Sequence variants of an antibody Fv against a MarR-type protein

The target is an HTH marR-type domain-containing protein.

Target sequence: MVSGRLGLADARGYHYRALAALEEYGSLCQADLGRRAGMDRSDIVATVNELADRRFVDRSPDPTDRRRNIISVTRRGRQHLRALDDVLVAAQDEAFASLDPAERDQLAALLTKVLAHHTRQAKDSSPEPSTSDGLRGSGR

Starting Fv, numbered sequentially along each chain: VH: QVQLVQSGAEVKKPGASVKVSCKASGYTDDSAYVHWVRQAPGQGLEWMGYIASDGIFNKYNEKFKGKATMTSDTSASTAYMELSSLRSDDTAVYYCARGRKDSILYFQYWGQGTTVTVSS VL: DIVMTQSPSTLSASVGDRVTITCKASQSVYNRLAWYQQKPGKAPKLLISDASTLQSGVPSRFSGSGSGTEFTLTISSLQPDDFATYFCQQRRSFPLTFGQGTKLEIK

A model of the two together, with the target as the first chain:
């Protein structure tokens, strides 16, 4: 119940987080977009496909690495971001209607603390590809 | 530029169901959000919920959960709202409405309304 | 739910009058408020969004003001075409809610 109410893993959250990251940071490769939007690889791939199919984002070849694509938000994507923001704000306000502003701030702080813990756990459990050979710091 | 055309008036008996349609024309964007709003005789406006044309997002006013079912047929550019287990206090005009792409919670475009009359 | 309360319920005025209709929210809706005009047998028409933004094609004699919990719709010089019922609507929180309406009658 609580995790579902927090909207951490549904499609509405994924579209919003991806579009918001692109608005904030500009065009990004898909891996960077996933990191900044807090999505794992499979989720970011699916999200970018959904957004591109609806022309909310464009893919273009990375001029420095043609095997990568750069993801950028379109005008349609910015309009969709505004629409999602309106809906998510209204839904959030409805969900937390029993809490006053101070209580909402406290909840946000507590949830941030929990999310930071989970981020560390996910990071700690992932193998480090560059560190497996002990070559860190051997030059670029 | 966007026009919303609704199905015609309906007269139903208590216990029946009715499905109201809302066909959009003059737009090419398949990410529209279609709202449903009711107006009982001599009363104000009540928001019932919305459905996005792509089916990803929807929201019901809790008052109408279990009474109303909203669906969308993107290929026909048509949204539907079905009312079940009709009672006399379901008698109202039912509107579909739509906002602009960047402001979907204000209703710029409205259908002409569908009068549903429930009488024994 | 955020309750929107309009006053007056009915207002009688003459052509040329300045008319003010008020809308009060049970809690702050910031500027997330719209005004609609509805004529008998017709769908509502959006007049004003975000408390004060006049919609394209709406006569400039209409204006909106307010923020938080109190809002006004003003018609600076009433015209015969302005005979209608007026509704406010908040979009801060679901469910979206409307005021009960103000019927503007021309003497």
């Amino acid at each position: 119940m609580v995790s579902g109410r927090l909207g951490l893993a549904d499609a509405r959250g994924y579209h919003y987080r991806a579009l918001a990251a692109l608005e904030e940071y500009g065009s990004l490769c898909q891996a960077d977009l996933g990191r900044r939007a807090g999505m794992d690889r499979s989720d970011i791939v699916a999200t970018v496909n959904e957004l591109a199919d609806r022309r909310f984002v464009d893919r273009s070849p990375d001029p420095t690495d043609r095997r990568r694509n750069i993801i950028s938000v379109t005008r349609r994507g910015r309009q969709h971001l505004r629409a999602l923001d309106d809906v998510l704000v209204a839904a959030q306000d409805e969900a937390f209607a029993s809490l006053d502003p101070a209580e909402r701030d406290q909840l946000a702080a507590l949830l941030t603390k929990v999310l930071a813990h989970h981020t560390r756990q996910a990071k700690d459990s992932s193998p480090e590809p560059s560190t497996s050979d002990g070559l860190r710091g051997s030059g670029r | 530029q966007v026009q919303l055309v609704q199905s015609g008036a309906e007269v139903k008996k208590p216990g029946a169901s009715v499905k109201v349609s809302c066909k959009a024309s003059g737009y090419t964007d398949d990410s529209a959000y279609v709202h449903w709003v009711r107006q009982a005789p001599g009363q104000g406006l009540e928001w019932m919920g919305y459905i996005a044309s792509d089916g990803i997002f929807n929201k019901y006013n809790e008052k109408f959960k279990g009474k109303a079912t909203m669906t969308s047929d993107t290929s026909a550019s048509t949204a539907y709202m079905e009312l079940s287990s009709l009672r006399s206090d379901d008698t109202a005009v039912y509107y579909c409405a739509r906002g602009r792409k960047d402001s979907i919670l204000y209703f710029q475009y409205w259908g002409q309304g569908t009068t549903v009359t429930v009488s024994s | 739910d955020i309750v929107m309360t309009q006053s007056p319920s009915t207002l009688s005025a003459s052509v040329g009058d300045r008319v003010t209709i008020t809308c009060k929210a049970s809690q702050s809706v910031y500027n997330r408020l719209a005004w609609y005009q509805q004529k008998p047998g017709k769908a509502p028409k959006l007049l004003i969004s975000d408390a004060s933004t006049l919609q394209s094609g709406v006569p400039s004699r209409f204006s909106g003001s307010g923020s938080g919990t109190e809002f006004t719709l003003t018609i600076s010089s009433l015209q015969p075409d302005d005979f209608a019922t007026y509704f406010c609507q908040q979009r801060r929180s679901f469910p979206l809610t409307f005021g009960q309406g103000t019927k503007l009658e021309i003497k």

All structures and outcomes described here come from computation rather than experiment.

The first candidate carries VH K101L. With this edit in the binder, predicted affinity for the target rises sharply. The CDR-H3 lysine rests against target Q79, whereas leucine lies against target R76 and H80 and hydrogen-bonds to H80 through its backbone. The pose shifts, bringing VH Y33 onto target L84 and adding backbone hydrogen bonds from VH T28 and D30 to target R76 and R54, respectively. A nonpolar side chain probably suits this spot because it can cover the histidine ring and arginine stem without bringing another positive charge. This candidate becomes the parent sequence.

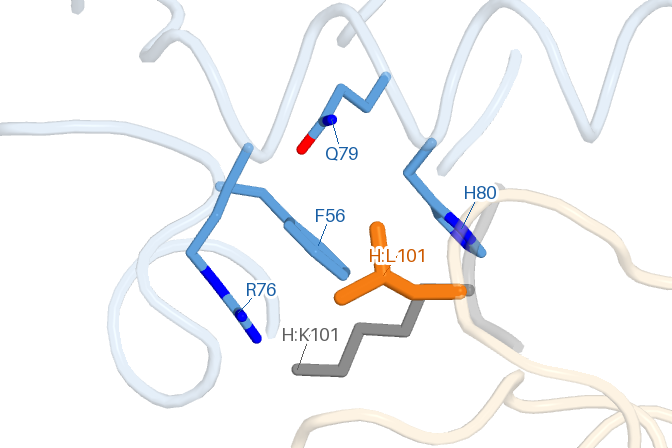
VH K101L beside target R76, Q79 and H80, with the old side chain gray, the new one orange and target residues blue. Throughout, dashed lines are the polar contacts of just the one model drawn; the text counts only contacts that most of the models share.

The next candidate combines VH L101H and I104S in CDR-H3. Its predicted hold on the target is looser. Histidine turns to target Q79 in place of R76 and H80. Serine hydrogen-bonds to target A83 and D86 but gives up the isoleucine's packing against H80, L84 and V87. In the shifted pose, the new polar contacts apparently fail to repay the lost nonpolar ones.

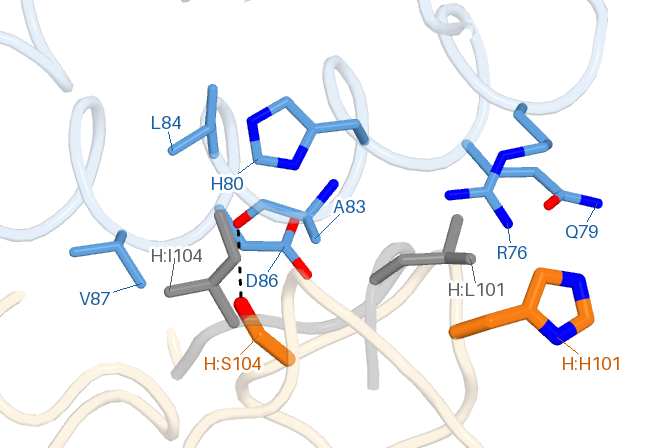
VH L101H and I104S with target Q79, H80, A83, L84 and V87.

The VL S93R edit, in CDR-L3, severely compromises predicted affinity. Serine hydrogen-bonds to target D93 and the backbone of E94. Arginine trades these bonds for a salt bridge with D93, while the binder moves and neighboring VL R92 loses its packing on that aspartate. A second long, basic side chain may crowd the site.

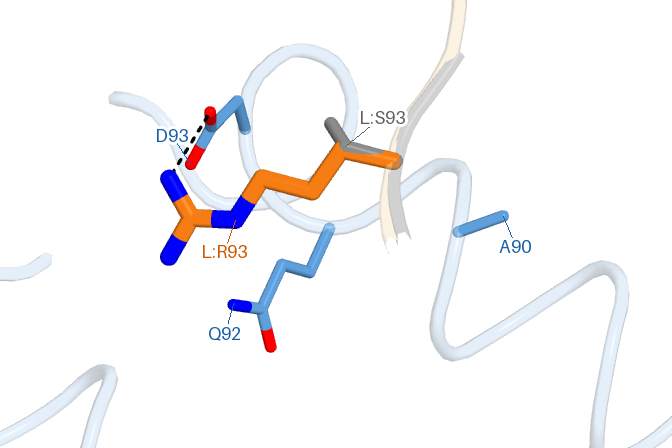
VL S93R with target A90, Q92 and D93.

Under VH F57L and L101D, modelled binding is greatly impaired. In CDR-H2, leucine keeps the phenylalanine's contact with target D10 but not G13. Aspartate leaves target R76 and H80 and only grazes Q79, and VH I104 comes away from target H80 and L84. The loss of CDR-H3 packing is a plausible cause, although the two edits are not separated.

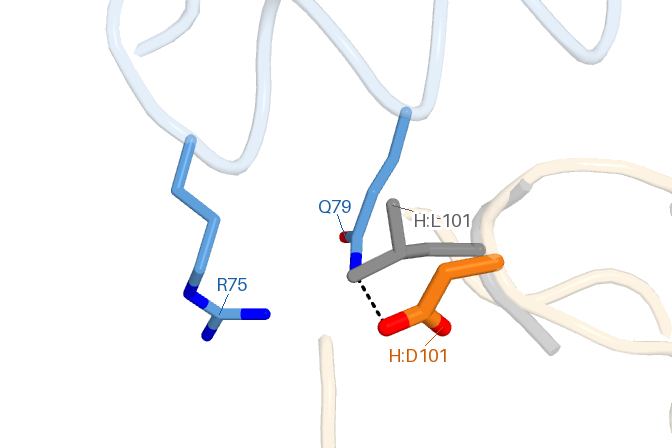
VH L101D with target R75 and Q79.

Together, VL R92H and S93I make predicted binding much weaker. In the parent sequence, these positions supply a salt bridge to target D93 and hydrogen bonds to D93 and E94. The candidate cannot be placed reliably, so its contacts are unknown, but histidine is mostly uncharged and an isoleucine side chain cannot hydrogen-bond.

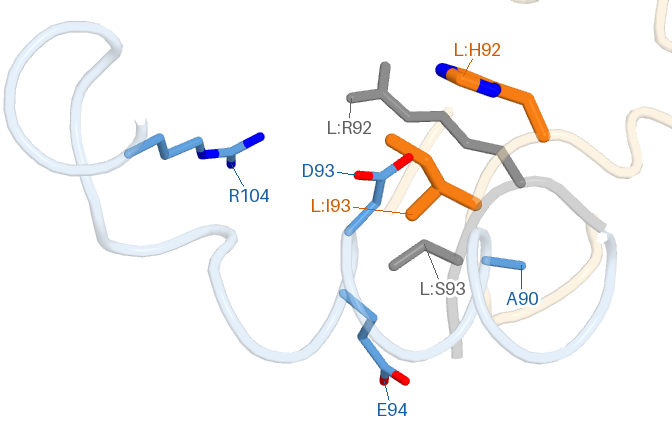
VL R92H and S93I with target D93, E94 and R104.

Checked in silico, VL R92E with S93T looks like a major downgrade. Glutamate could relieve repulsion between VL R92 and target R104, but it also puts a negative charge beside target D93 and E94. That penalty may dominate even though threonine retains a hydroxyl. No dependable structure emerges to test this reading.

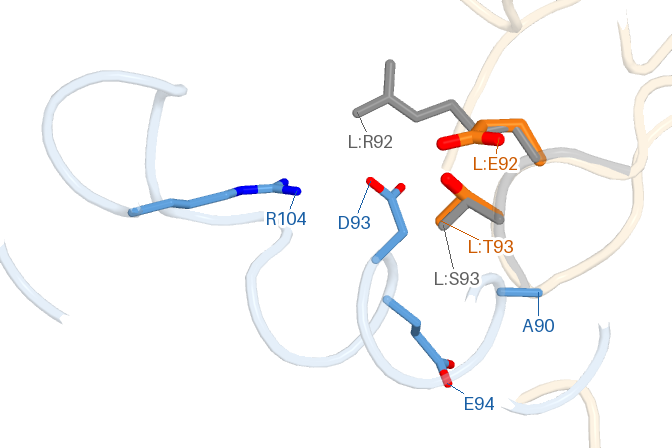
VL R92E and S93T laid onto the parent pose, near target D93, E94 and R104.

When VH S31Q and L101N enter the binder, predicted affinity falls. The CDR-H1 serine only skims target R54, and glutamine reaches target F56. Asparagine, however, loses the leucine's contacts with target R76 and H80. The binder resettles, gaining salt bridges to target R54 and R76 but losing backbone hydrogen bonds to both. Again, a polar residue at VH 101 accompanies a setback.

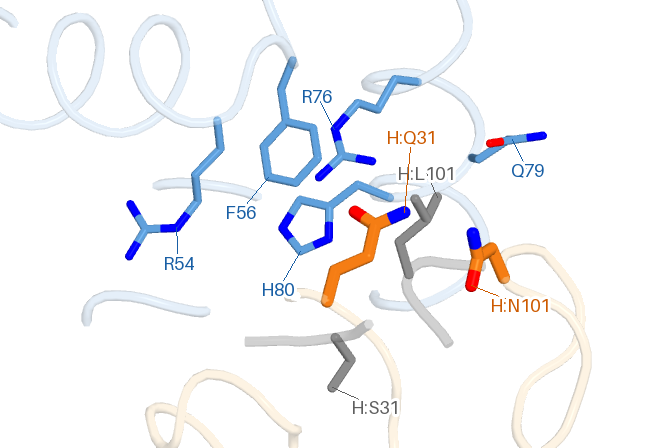
VH S31Q and L101N with target R54, F56, R76 and H80.

Another candidate carries VL P95Y alone. Its modelled grip on the target is far looser. This CDR-L3 proline hardly meets target E94, and the tyrosine variant has no trustworthy pose, so contacts do not explain the result. Proline may hold the loop in the shape its neighbors need.

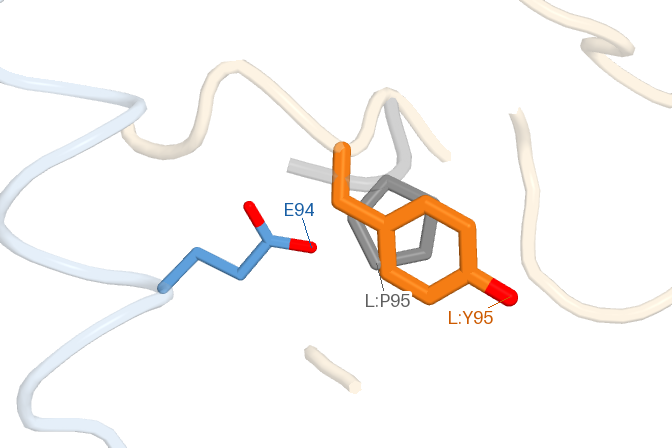
VL P95Y laid onto the parent pose, near target E94.

Pairing VH L105D with VL F94H heavily compromises computed affinity. In the parent sequence, the CDR-H3 leucine and CDR-L3 phenylalanine converge on target V87, and the ring also covers target A90, A91 and E94. The new arrangement is uncertain, but two polar replacements probably match this largely nonpolar helix face poorly.

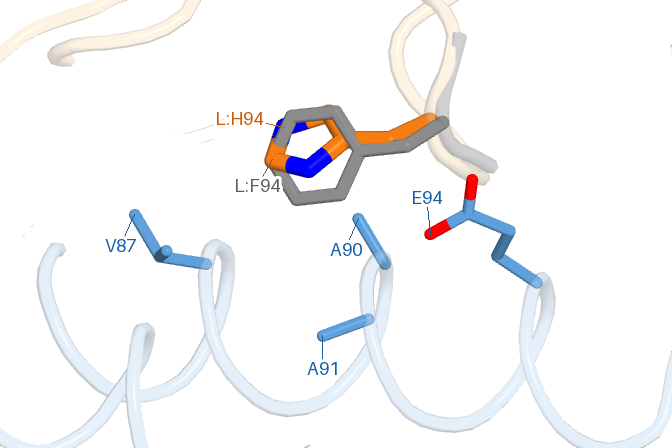
VL F94H laid onto the parent pose, near target V87, A90, A91 and E94.

With VH A32Y in CDR-H1 and VL R32M in CDR-L1, predicted binding is impaired. Tyrosine loses the alanine's faint contact with target R54, and methionine just brushes target V89, where arginine had no steady partner. The cost may be indirect: the pose shifts, and despite a new salt bridge to target R54, VH T28 and D30 lose their backbone hydrogen bonds and VH Y33 leaves target L84.

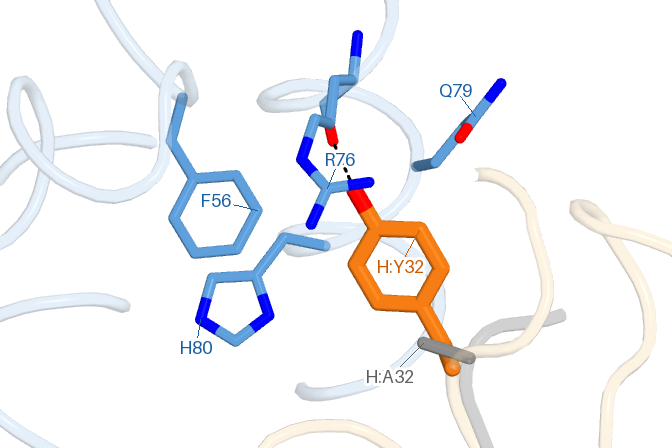
VH A32Y with target F56, R76, Q79 and H80.

VH A32S and F57P together make predicted binding stronger. Serine, like alanine, only grazes target R54, and proline keeps the contact with target D10 while releasing G13. The gains appear nearby, where VH Y33 meets target V87 and VH D54 meets target H15. Proline may reshape or stiffen CDR-H2, but neither edit can be credited alone. Both join VH K101L in the parent sequence.

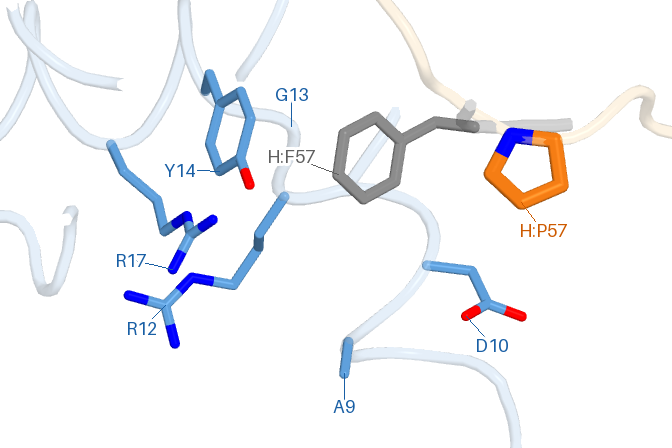
VH F57P with target D10, R12, G13 and Y14.

In silico, VH D30G with Y50P looks like a large step down. The CDR-H1 aspartate and CDR-H2 tyrosine lightly touch target R54 and V87, respectively, and their replacements make no lasting contact. The binder moves and VH L101 loses its backbone hydrogen bond to target H80. Glycine and proline both alter backbone preferences, which may unsettle the loops.

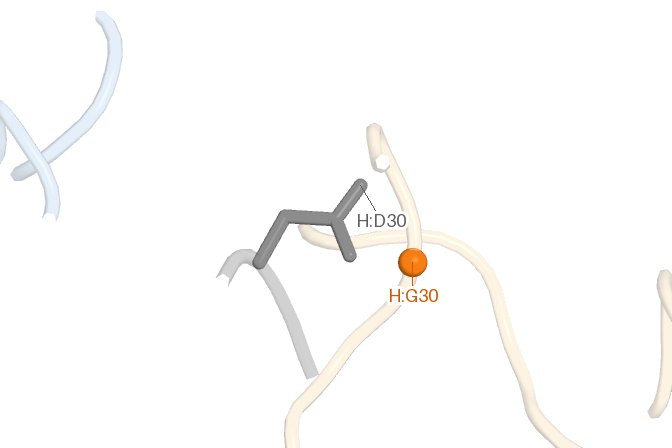
VH D30G, with no target residue close enough to be drawn.

Put VH Y33L and VL F94L into the binder, and predicted affinity drops steeply. The CDR-H1 tyrosine covers target L84 and V87, whereas leucine scarcely reaches V87. The VL leucine retains target A90, A91 and E94 but also loses V87. The smaller side chains seem unable to enclose this valine as the two rings do.

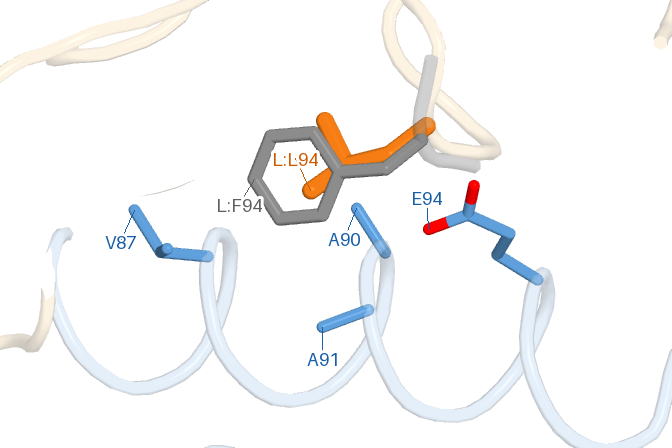
VL F94L with target V87, A90, A91 and E94.

The following candidate pairs VH Y50F with VL R32K. Its predicted hold is neither clearly tighter nor looser. Phenylalanine brushes target V87 as tyrosine does, lysine drops a marginal contact with target V89, and VH P57 leaves target D10. These conservative edits appear tolerable because neither position makes much contact. The parent sequence stays unchanged.

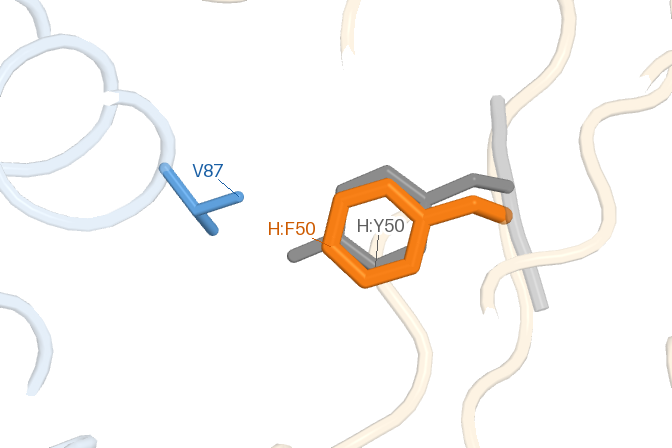
VH Y50F with target V87.

Combining VH Y33L with N58S compromises predicted affinity. CDR-H2 position 58 has no steady target contact with either side chain, while leucine again forfeits the tyrosine's packing on target L84 and V87. This points to VH Y33 as the likelier cause. The decline is smaller than when VL F94L is the partner edit, suggesting that the VL ring matters too.

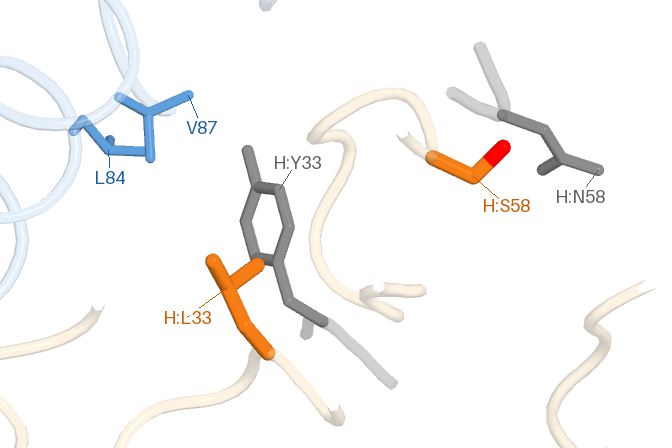
VH Y33L and N58S with target L84 and V87.

Under VH S32Y and I56F, modelled binding is roughly preserved. Tyrosine turns a glancing contact with target R54 into packing on target R54 and F56. In CDR-H2, phenylalanine exchanges target A11 for R12, G13, Y16, L84 and V87. Meanwhile, VH Y33 loses target V87 and VH P57 loses target D10, so the gains may partly displace existing contacts. Neither edit is carried forward.

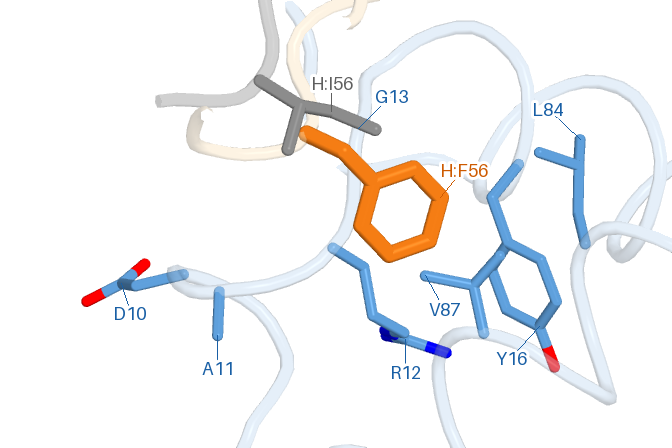
VH I56F with target A11, R12, G13, Y16, L84 and V87.

The best candidate overall carries VH A32S, F57P and K101L. It is predicted to bind far better than the starting Fv, with moderate confidence in the modelled interface.

Its sequence: VH: QVQLVQSGAEVKKPGASVKVSCKASGYTDDSSYVHWVRQAPGQGLEWMGYIASDGIPNKYNEKFKGKATMTSDTSASTAYMELSSLRSDDTAVYYCARGRLDSILYFQYWGQGTTVTVSS VL: DIVMTQSPSTLSASVGDRVTITCKASQSVYNRLAWYQQKPGKAPKLLISDASTLQSGVPSRFSGSGSGTEFTLTISSLQPDDFATYFCQQRRSFPLTFGQGTKLEIK

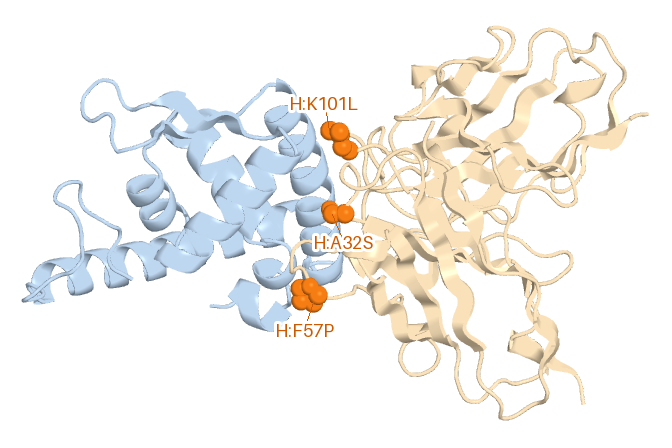
The final complex, with the target pale blue, the binder pale orange and the side chains of VH A32S, F57P and K101L as orange spheres.

The predictions favor a binder that covers the target's helical face from H80 to A91 with nonpolar side chains. Leucine at VH 101, against target H80, has the most direct support. Paired edits also favor aliphatic VH I104 and L105 and aromatic VH Y33 and VL F94, which together surround target V87. Beside this patch, acidic target D86, D93 and E94 pair with basic VL R91, VL R92 and VH K59, respectively, though only VL R92 is varied here. A small hydrogen-bonding serine suits VL 93, and VH S32 and P57 are favored as a pair.

The predictions disfavor charged or polar replacements on the nonpolar face, leucine in place of the two aromatic rings, and an acid at VL 92 or bulk at VL 93. They also caution against replacing VL P95 or introducing glycine and proline together at VH 30 and 50, although these positions hardly touch the target. Extra salt bridges or a wider contact area do not by themselves improve predicted binding when the central packing is disturbed.